Interviewer: The target is PTS transporter subunit EIIA from Bacillales, possibly one domain of it: MMKLLSINNIHCNISANTKEDVFQIIAKIAVENGYAISADKVVKGLLEREAESTTGFLEGFAIPHTKNETIQHPGIIVQTMEKGVEWESLDSLPARFIIALLIPDNEAGTAHLKYLSTIAKMLMHKEVRDQLIQAEKEQQIYDILLEYLND

The starting minibinder is: QKKRKILKLFDVHIPRIIYLVLKAYYAKRNGEDVGEDLFFFIFDSFDFFVDDEVLDNIVDIIDDAGEDETFDDVVDKVVDVLIDYIESDQ

This is the structural model for those sequences.
Amino acid sequence: MMKLLSINNIHCNISANTKEDVFQIIAKIAVENGYAISADKVVKGLLEREAESTTGFLEGFAIPHTKNETIQHPGIIVQTMEKGVEWESLDSLPARFIIALLIPDNEAGTAHLKYLSTIAKMLMHKEVRDQLIQAEKEQQIYDILLEYLND
Amino acid sequence: QKKRKILKLFDVHIPRIIYLVLKAYYAKRNGEDVGEDLFFFIFDSFDFFVDDEVLDNIVDIIDDAGEDETFDDVVDKVVDVLIDYIESDQ
């Protein structure tokens, strides 16, 4: 059974120039780790969702997400960025901490709302944001997320 | 079909809604009168696609939050109302 969160889905200090570059990297990881079949469809889904309204959140966090047919298992993919990437965030800050949520089309219609709300709720706590930003290694990020996202 | 459009609209707005709940929750606890403007914004965000009763329930949850209710408690209640609304007409 593929897990929602895996250490192999977390990558620190990624270099990318644009939001689309980030989506390409997310899609590659999704296919490599067995969450999706087609990287192109993952990118398309992320871009289509982003076109509705920014997924840039607050304090350098972004929560790009998509629900589409190429995704075989629910998954969270995390990237920290070497430099900020423009994301049209709510507070206009560039994104440095990306938490991507990938949901299969066959999940219950509202299941992804719970994942999104849990992530957003977690990110409203300054102590959690500080721990995530100060983490230097993938394992540290994994341990923090496991504590707050594991129901 | 209507509920699928509403589900997509909630997908777009849930992180923003949670942010606004945070602002309203702490404004109320600080005795500030900024909550009404945020409540009005929440109403406008939903007015054209949800029942007024659902919007009133969300406002009531935020407005009635007690001293012992955490931000997380309030968010969980708001999310539950939204999910119940989407699922109630299936």

Designer: None of these binders has been made or tested, so structures and binding effects alike are predictions.

Interviewer: What would you expect Y19L+D76N to do to binding?

Designer: Probably weaken it, by prediction. Binder Leu19 still lies against target Leu58 and Met124, as the tyrosine does, but Asn76 trades a salt bridge with target Lys121 for a hydrogen bond. The lost charge or the smaller side chain could be responsible.

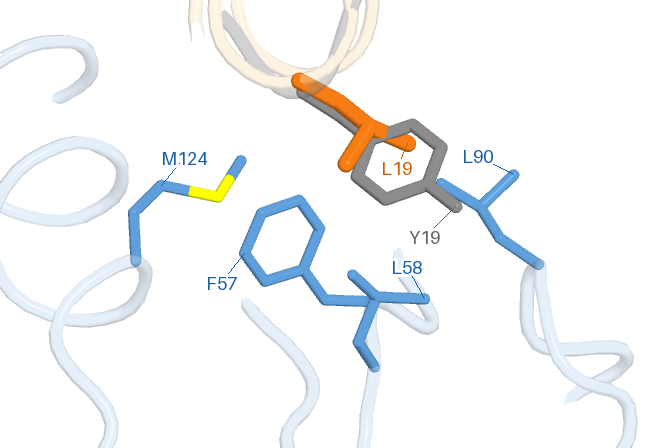
Y19L near target Phe57, Leu58, Leu90 and Met124, with the old side chain gray, the new one orange and target residues blue. Here and below, any dashes link polar atoms that lie close in one sampled model; the description keeps to bonds found in a majority of the models.

Interviewer: Could I83F boost affinity?

Designer: No, predicted affinity stays level. In the binder's fourth helix, the phenylalanine keeps the isoleucine's contact with target Lys114 and exchanges Thr110 for Leu113. Either hydrophobic shape seems acceptable.

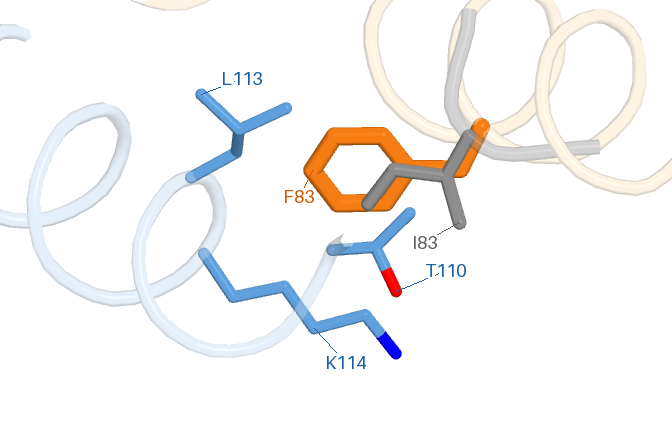
I83F beside target Thr110, Leu113 and Lys114.

Interviewer: Would V75F help or hurt the interaction?

Designer: Hurt, and badly, in the prediction. The ring adds target Ser117 to the valine's contact with Lys121, but binder Ile18 loses Ser117 and binder Tyr19 loses target Met124. The extra bulk may crowd the first helix out of position.

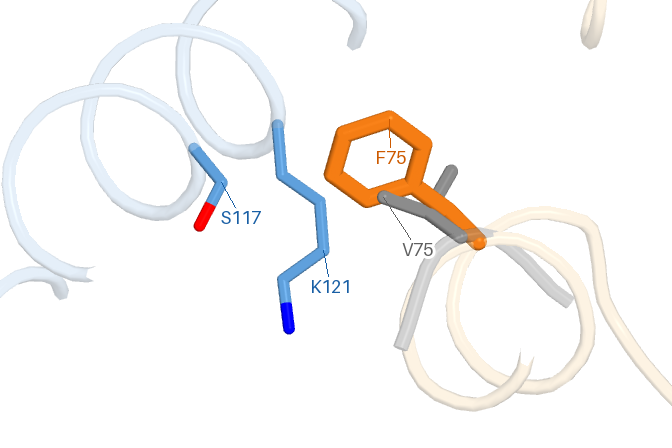
V75F with target Ser117 and Lys121.

Interviewer: How does binding shift, if at all, with I86E?

Designer: Predicted binding drops sharply. Glu86 still meets target Thr110, but binder Leu7 comes away from target Gly109, Thr110 and His112. A charge may disturb the hydrophobic packing in this corner.

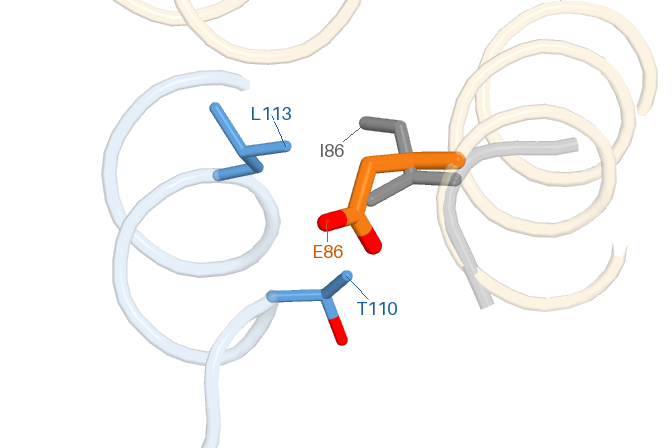
I86E near target Thr110 and Leu113.

Interviewer: What do you expect from L7Q?

Designer: No real change is predicted. The leucine, in the binder's first helix, touches target Gly109, Thr110, His112 and Leu113. Glutamine keeps only Gly109 but hydrogen-bonds to its backbone, which may compensate.

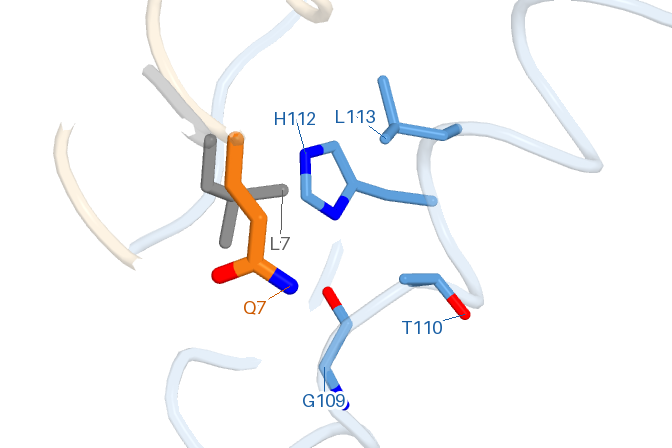
L7Q among target Gly109, Thr110, His112 and Leu113.

Interviewer: Could D72Q+I86G strengthen binding?

Designer: No, it is expected to weaken it greatly. Binder Asp72 normally rests on target Lys121 and hydrogen-bonds to His125, while binder Ile86 covers target Thr110. Glycine removes that side chain and tends to destabilize helices, but the modelled complex is too uncertain to show new contacts or single out either substitution.

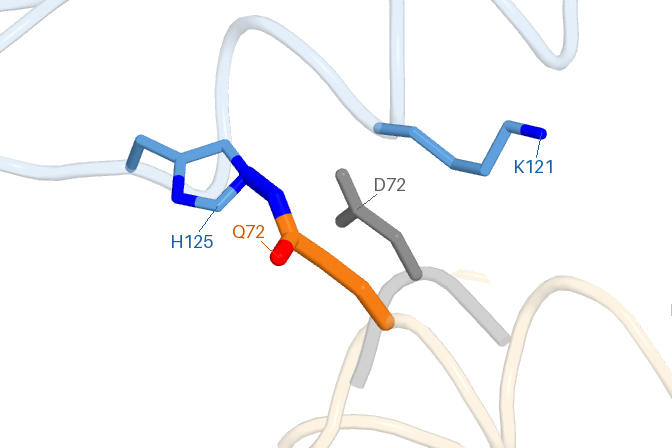
D72Q with target Lys121 and His125.

Interviewer: Does F10E help or hurt?

Designer: It is predicted to hurt. Binder Phe10 lies against target Leu113, whereas glutamate finds no lasting partner, and binder Leu7 also loses contacts. That leucine on the target presumably suits a nonpolar neighbor better.

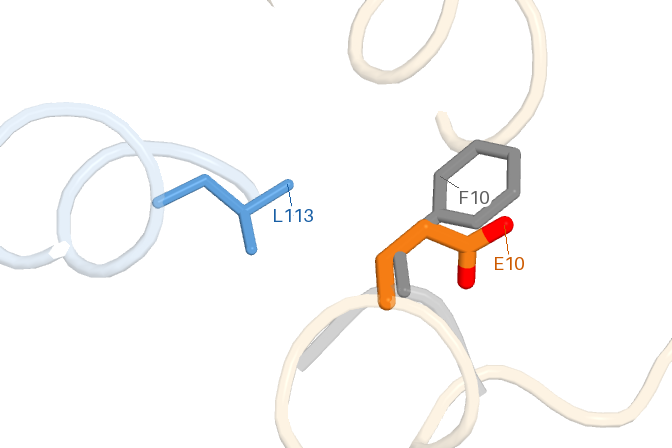
F10E beside target Leu113.

Interviewer: Which way does binding move with I83E?

Designer: Downward, in the model. Glutamate retains target Thr110 and Lys114 and even forms a salt bridge with the lysine, but binder Leu7 loses target Thr110, His112 and Leu113. Since phenylalanine is tolerated, hydrophobic character seems to matter more here than charge pairing.

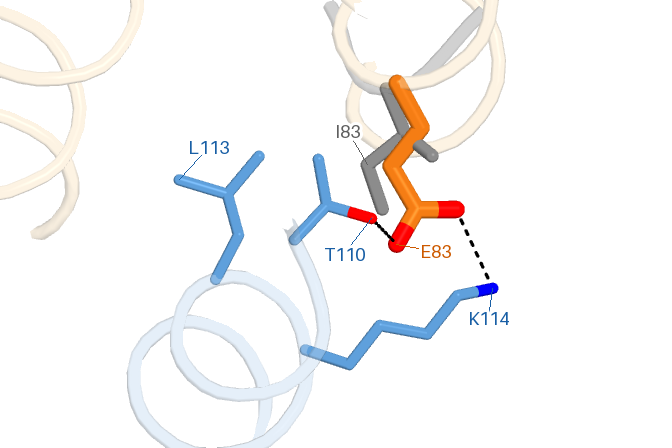
I83E near target Thr110, Leu113 and Lys114.

Interviewer: What should L22M do to binding strength?

Designer: Very little, as computed. Methionine sits against target Met124 just as leucine does, a like-for-like exchange. The current lead is still the starting design.

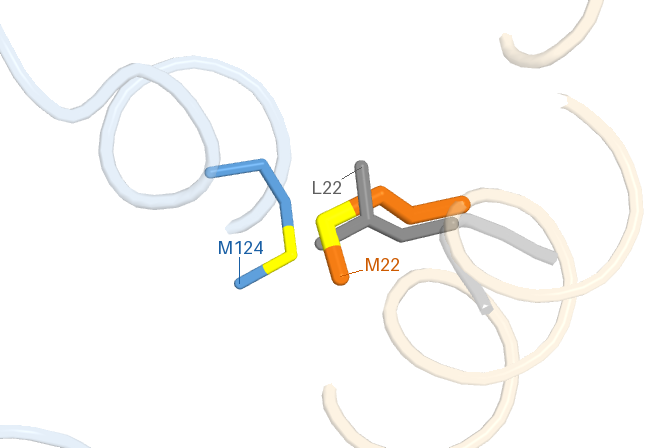
L22M against target Met124.

Interviewer: Could F71I raise affinity?

Designer: No, it is predicted to lower it. Isoleucine still reaches target Met124, but binder Tyr19 loses that residue, and binder Asp11 loses its salt bridge to target Arg49 and hydrogen bond to His65. The ring may help seat the whole binder.

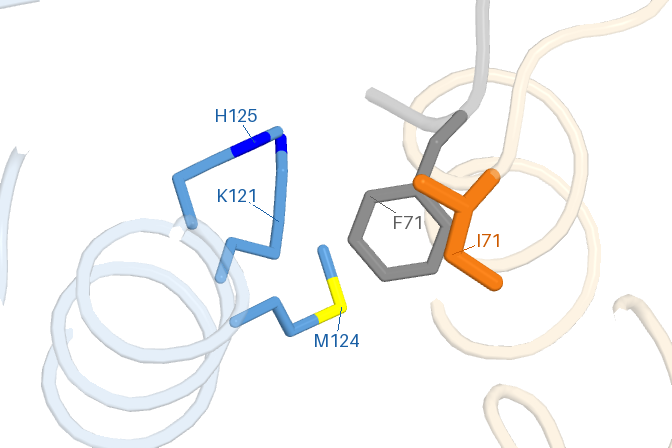
F71I near target Lys121, Met124 and His125.

Interviewer: Would K8R+F71Y help or hurt?

Designer: Neither, really, by prediction. Binder Arg8 preserves the lysine's salt bridge with target Glu52, and binder Tyr71 keeps an aromatic ring on target Met124. Both conserve the original chemistry.

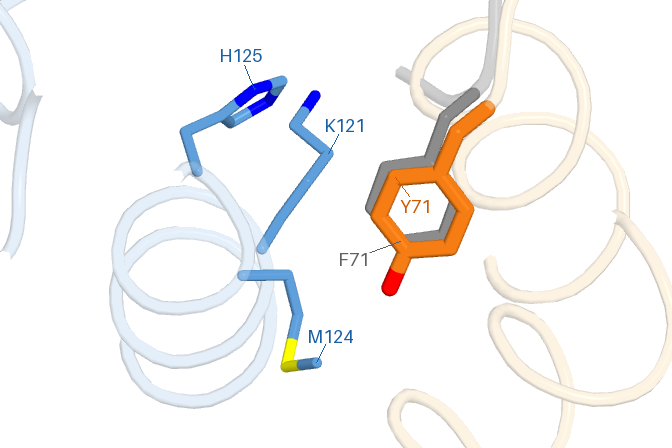
F71Y near target Lys121, Met124 and His125.

Interviewer: Does binding shift with D11W?

Designer: Predicted binding shifts upward, and this design becomes the current lead. The aspartate pairs with target Arg49, hydrogen-bonds to His65 and touches His112. Tryptophan gives up the salt bridge, makes a backbone hydrogen bond with His65, and spreads across target strand residues His65, Thr66, Lys67, Leu101 and Ile103 and helix residues His112, Leu113 and Leu116. It seems to fill room that the short aspartate leaves unused.

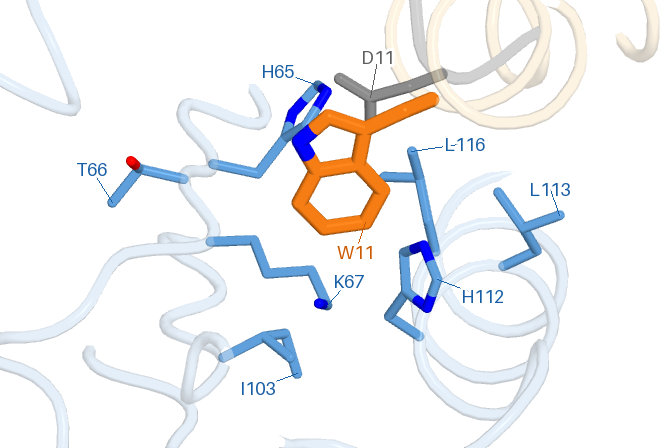
D11W among target His65, Thr66, Lys67, Ile103, His112, Leu113 and Leu116.

Interviewer: What would you expect from adding I14M?

Designer: Stronger binding is predicted, so it joins D11W in the current lead. Alongside Trp11, binder Ile14 touches only target Ser117, while methionine also reaches Leu113 and Leu116. A longer, flexible chain plausibly follows this hydrophobic helix face better.

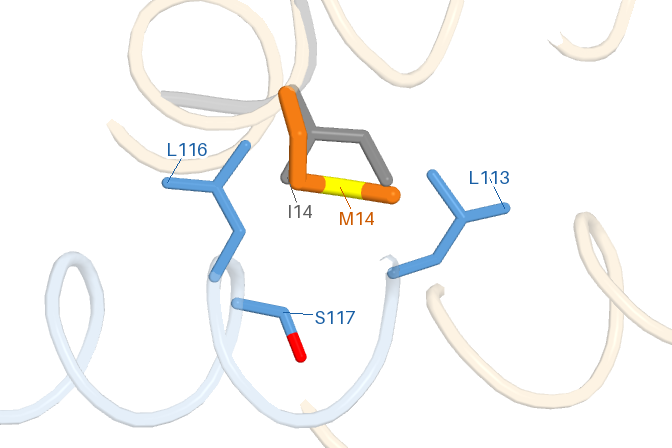
I14M against target Leu113, Leu116 and Ser117.

Interviewer: Could W11E+D44N improve on that?

Designer: No, modelled binding stays level, and the current lead keeps Trp11. Glu11 loses much of the ring's packing but retains target His112 and Leu113, hydrogen-bonds to His112 and forms a salt bridge with Lys67. Binder residue 44 has no stable target contact either way. Reach may be what tryptophan and glutamate both offer over aspartate, though glutamate's effect isn't isolated.

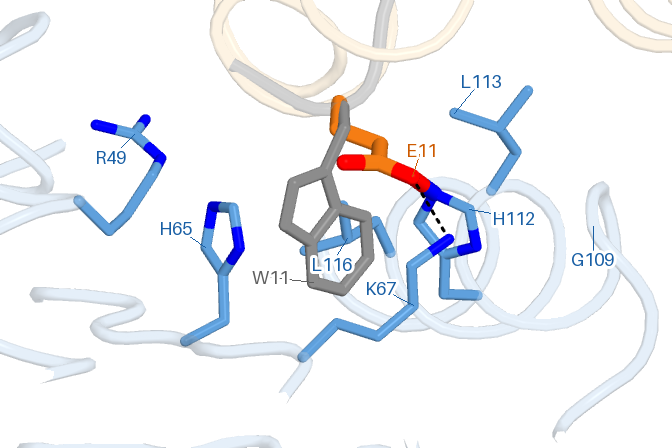
W11E among target Arg49, His65, Lys67, Gly109, His112, Leu113 and Leu116.

Interviewer: Is D72F a help or a hindrance?

Designer: A severe hindrance, the model suggests. The ring touches target Lys121, Met124 and His125 but sacrifices the aspartate's hydrogen bond to His125. Binder Met14, Ile18 and Tyr19 also lose contacts. A small acidic residue seems better suited beside that lysine and histidine.

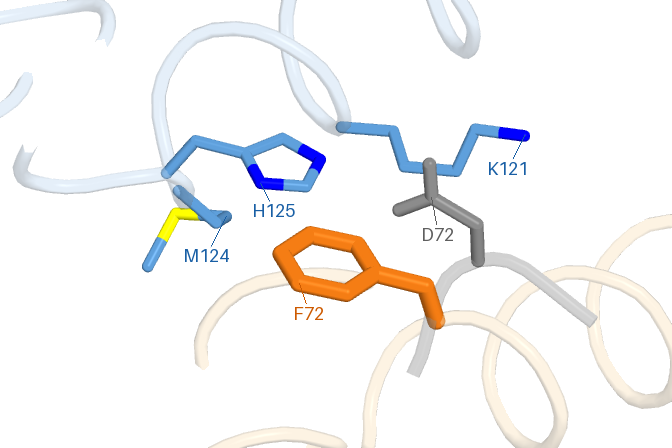
D72F with target Lys121, Met124 and His125.

Interviewer: How does binding respond to L7M+K8R?

Designer: It is expected to hold steady. Binder Met7 keeps target His112 but lets go of Leu113, and binder Arg8 maintains the salt bridge with target Glu52. Position 7 again looks forgiving.

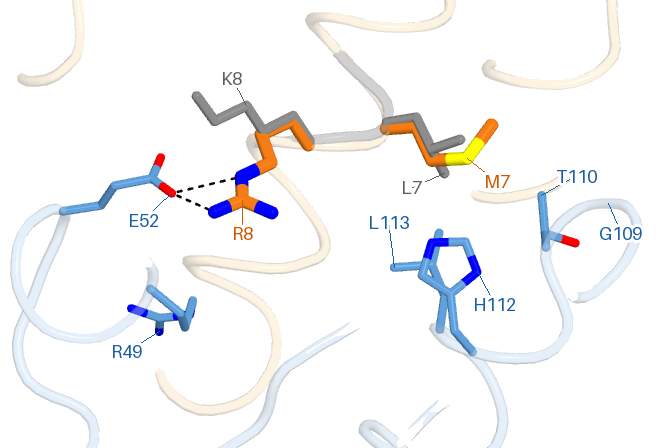
L7M+K8R near target Arg49, Glu52, Gly109, Thr110, His112 and Leu113.

Interviewer: What do you anticipate for V75L+E87D?

Designer: Binding is predicted to be much weaker. Leu75 stays on target Lys121, but the shorter Asp87 loses the glutamate's hydrogen bond to target Thr110 and only grazes it. Binder Tyr19 also loses target Phe57 and Met124. Crowding at position 75 would echo V75F, although either substitution could be responsible.

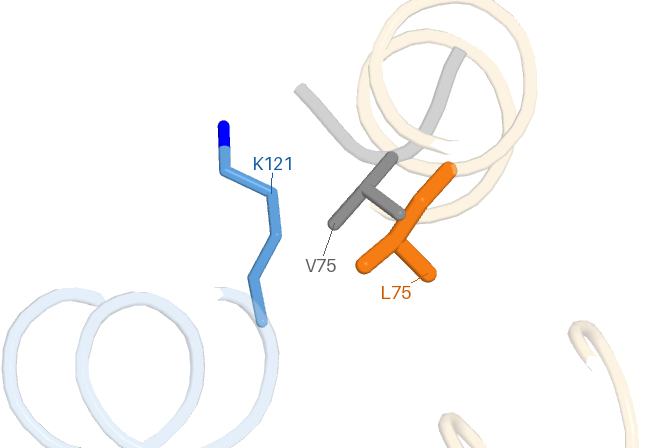
V75L beside target Lys121.

Interviewer: Could L22H+D89F boost affinity?

Designer: Yes, it is predicted to, and both enter the current lead. Binder His22 rests on target Met124 as the leucine does, and binder loop residue 89 has no persistent target contact before or after. Some contacts even disappear, including binder Glu87's hydrogen bond to target Thr110. The contacts don't explain the gain, and neither substitution can be credited alone.

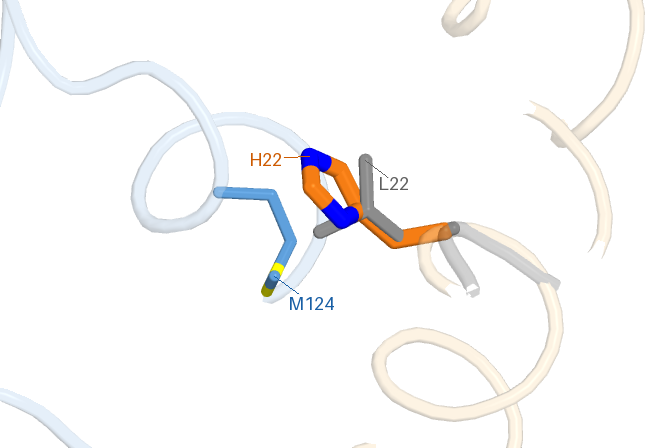
L22H against target Met124.

Interviewer: Which design comes out best overall?

Designer: The one carrying D11W+I14M+L22H+D89F, which is predicted to bind far better than the start, with a confidently modelled interface.

Its sequence is: QKKRKILKLFWVHMPRIIYLVHKAYYAKRNGEDVGEDLFFFIFDSFDFFVDDEVLDNIVDIIDDAGEDETFDDVVDKVVDVLIDYIESFQ

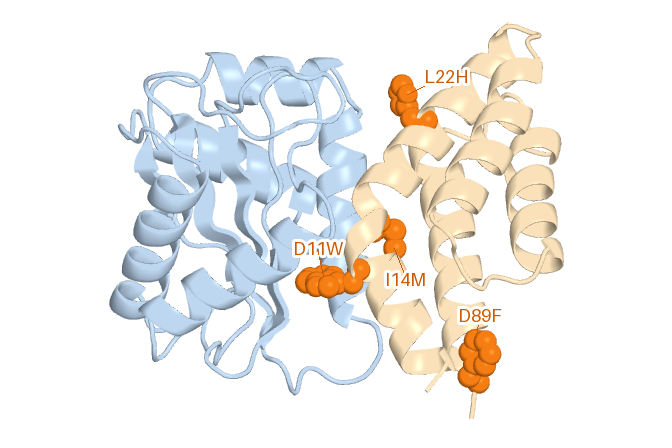
The final complex, with the target pale blue, the binder pale orange and side chains that differ from the start as orange spheres.

Interviewer: What does this target want from a binder?

Designer: The predictions favor an interface carried by the binder's first and fourth helices. In the first, they favor a long reach at position 11: tryptophan between the target's His65 strand and His112 helix, or possibly glutamate pairing with Lys67. Methionine at 14 and phenylalanine at 10 suit the patch around target Leu113. Lysine or arginine serves at 8, opposite target Glu52, while positions 7 and 22 allow some variety.

In the fourth helix, they favor an aromatic ring at 71 against target Met124, aspartate at 72 by target His125, a compact valine at 75, and hydrophobic residues at 83 and 86 near target Thr110. Keeping binder Tyr19 and Asp76 looks prudent, though they only change together.

They disfavor bulk at 72 or 75, and glutamate at 10, 83 or 86. A new contact or salt bridge can come with weaker predicted binding when the neighboring helix loses its packing.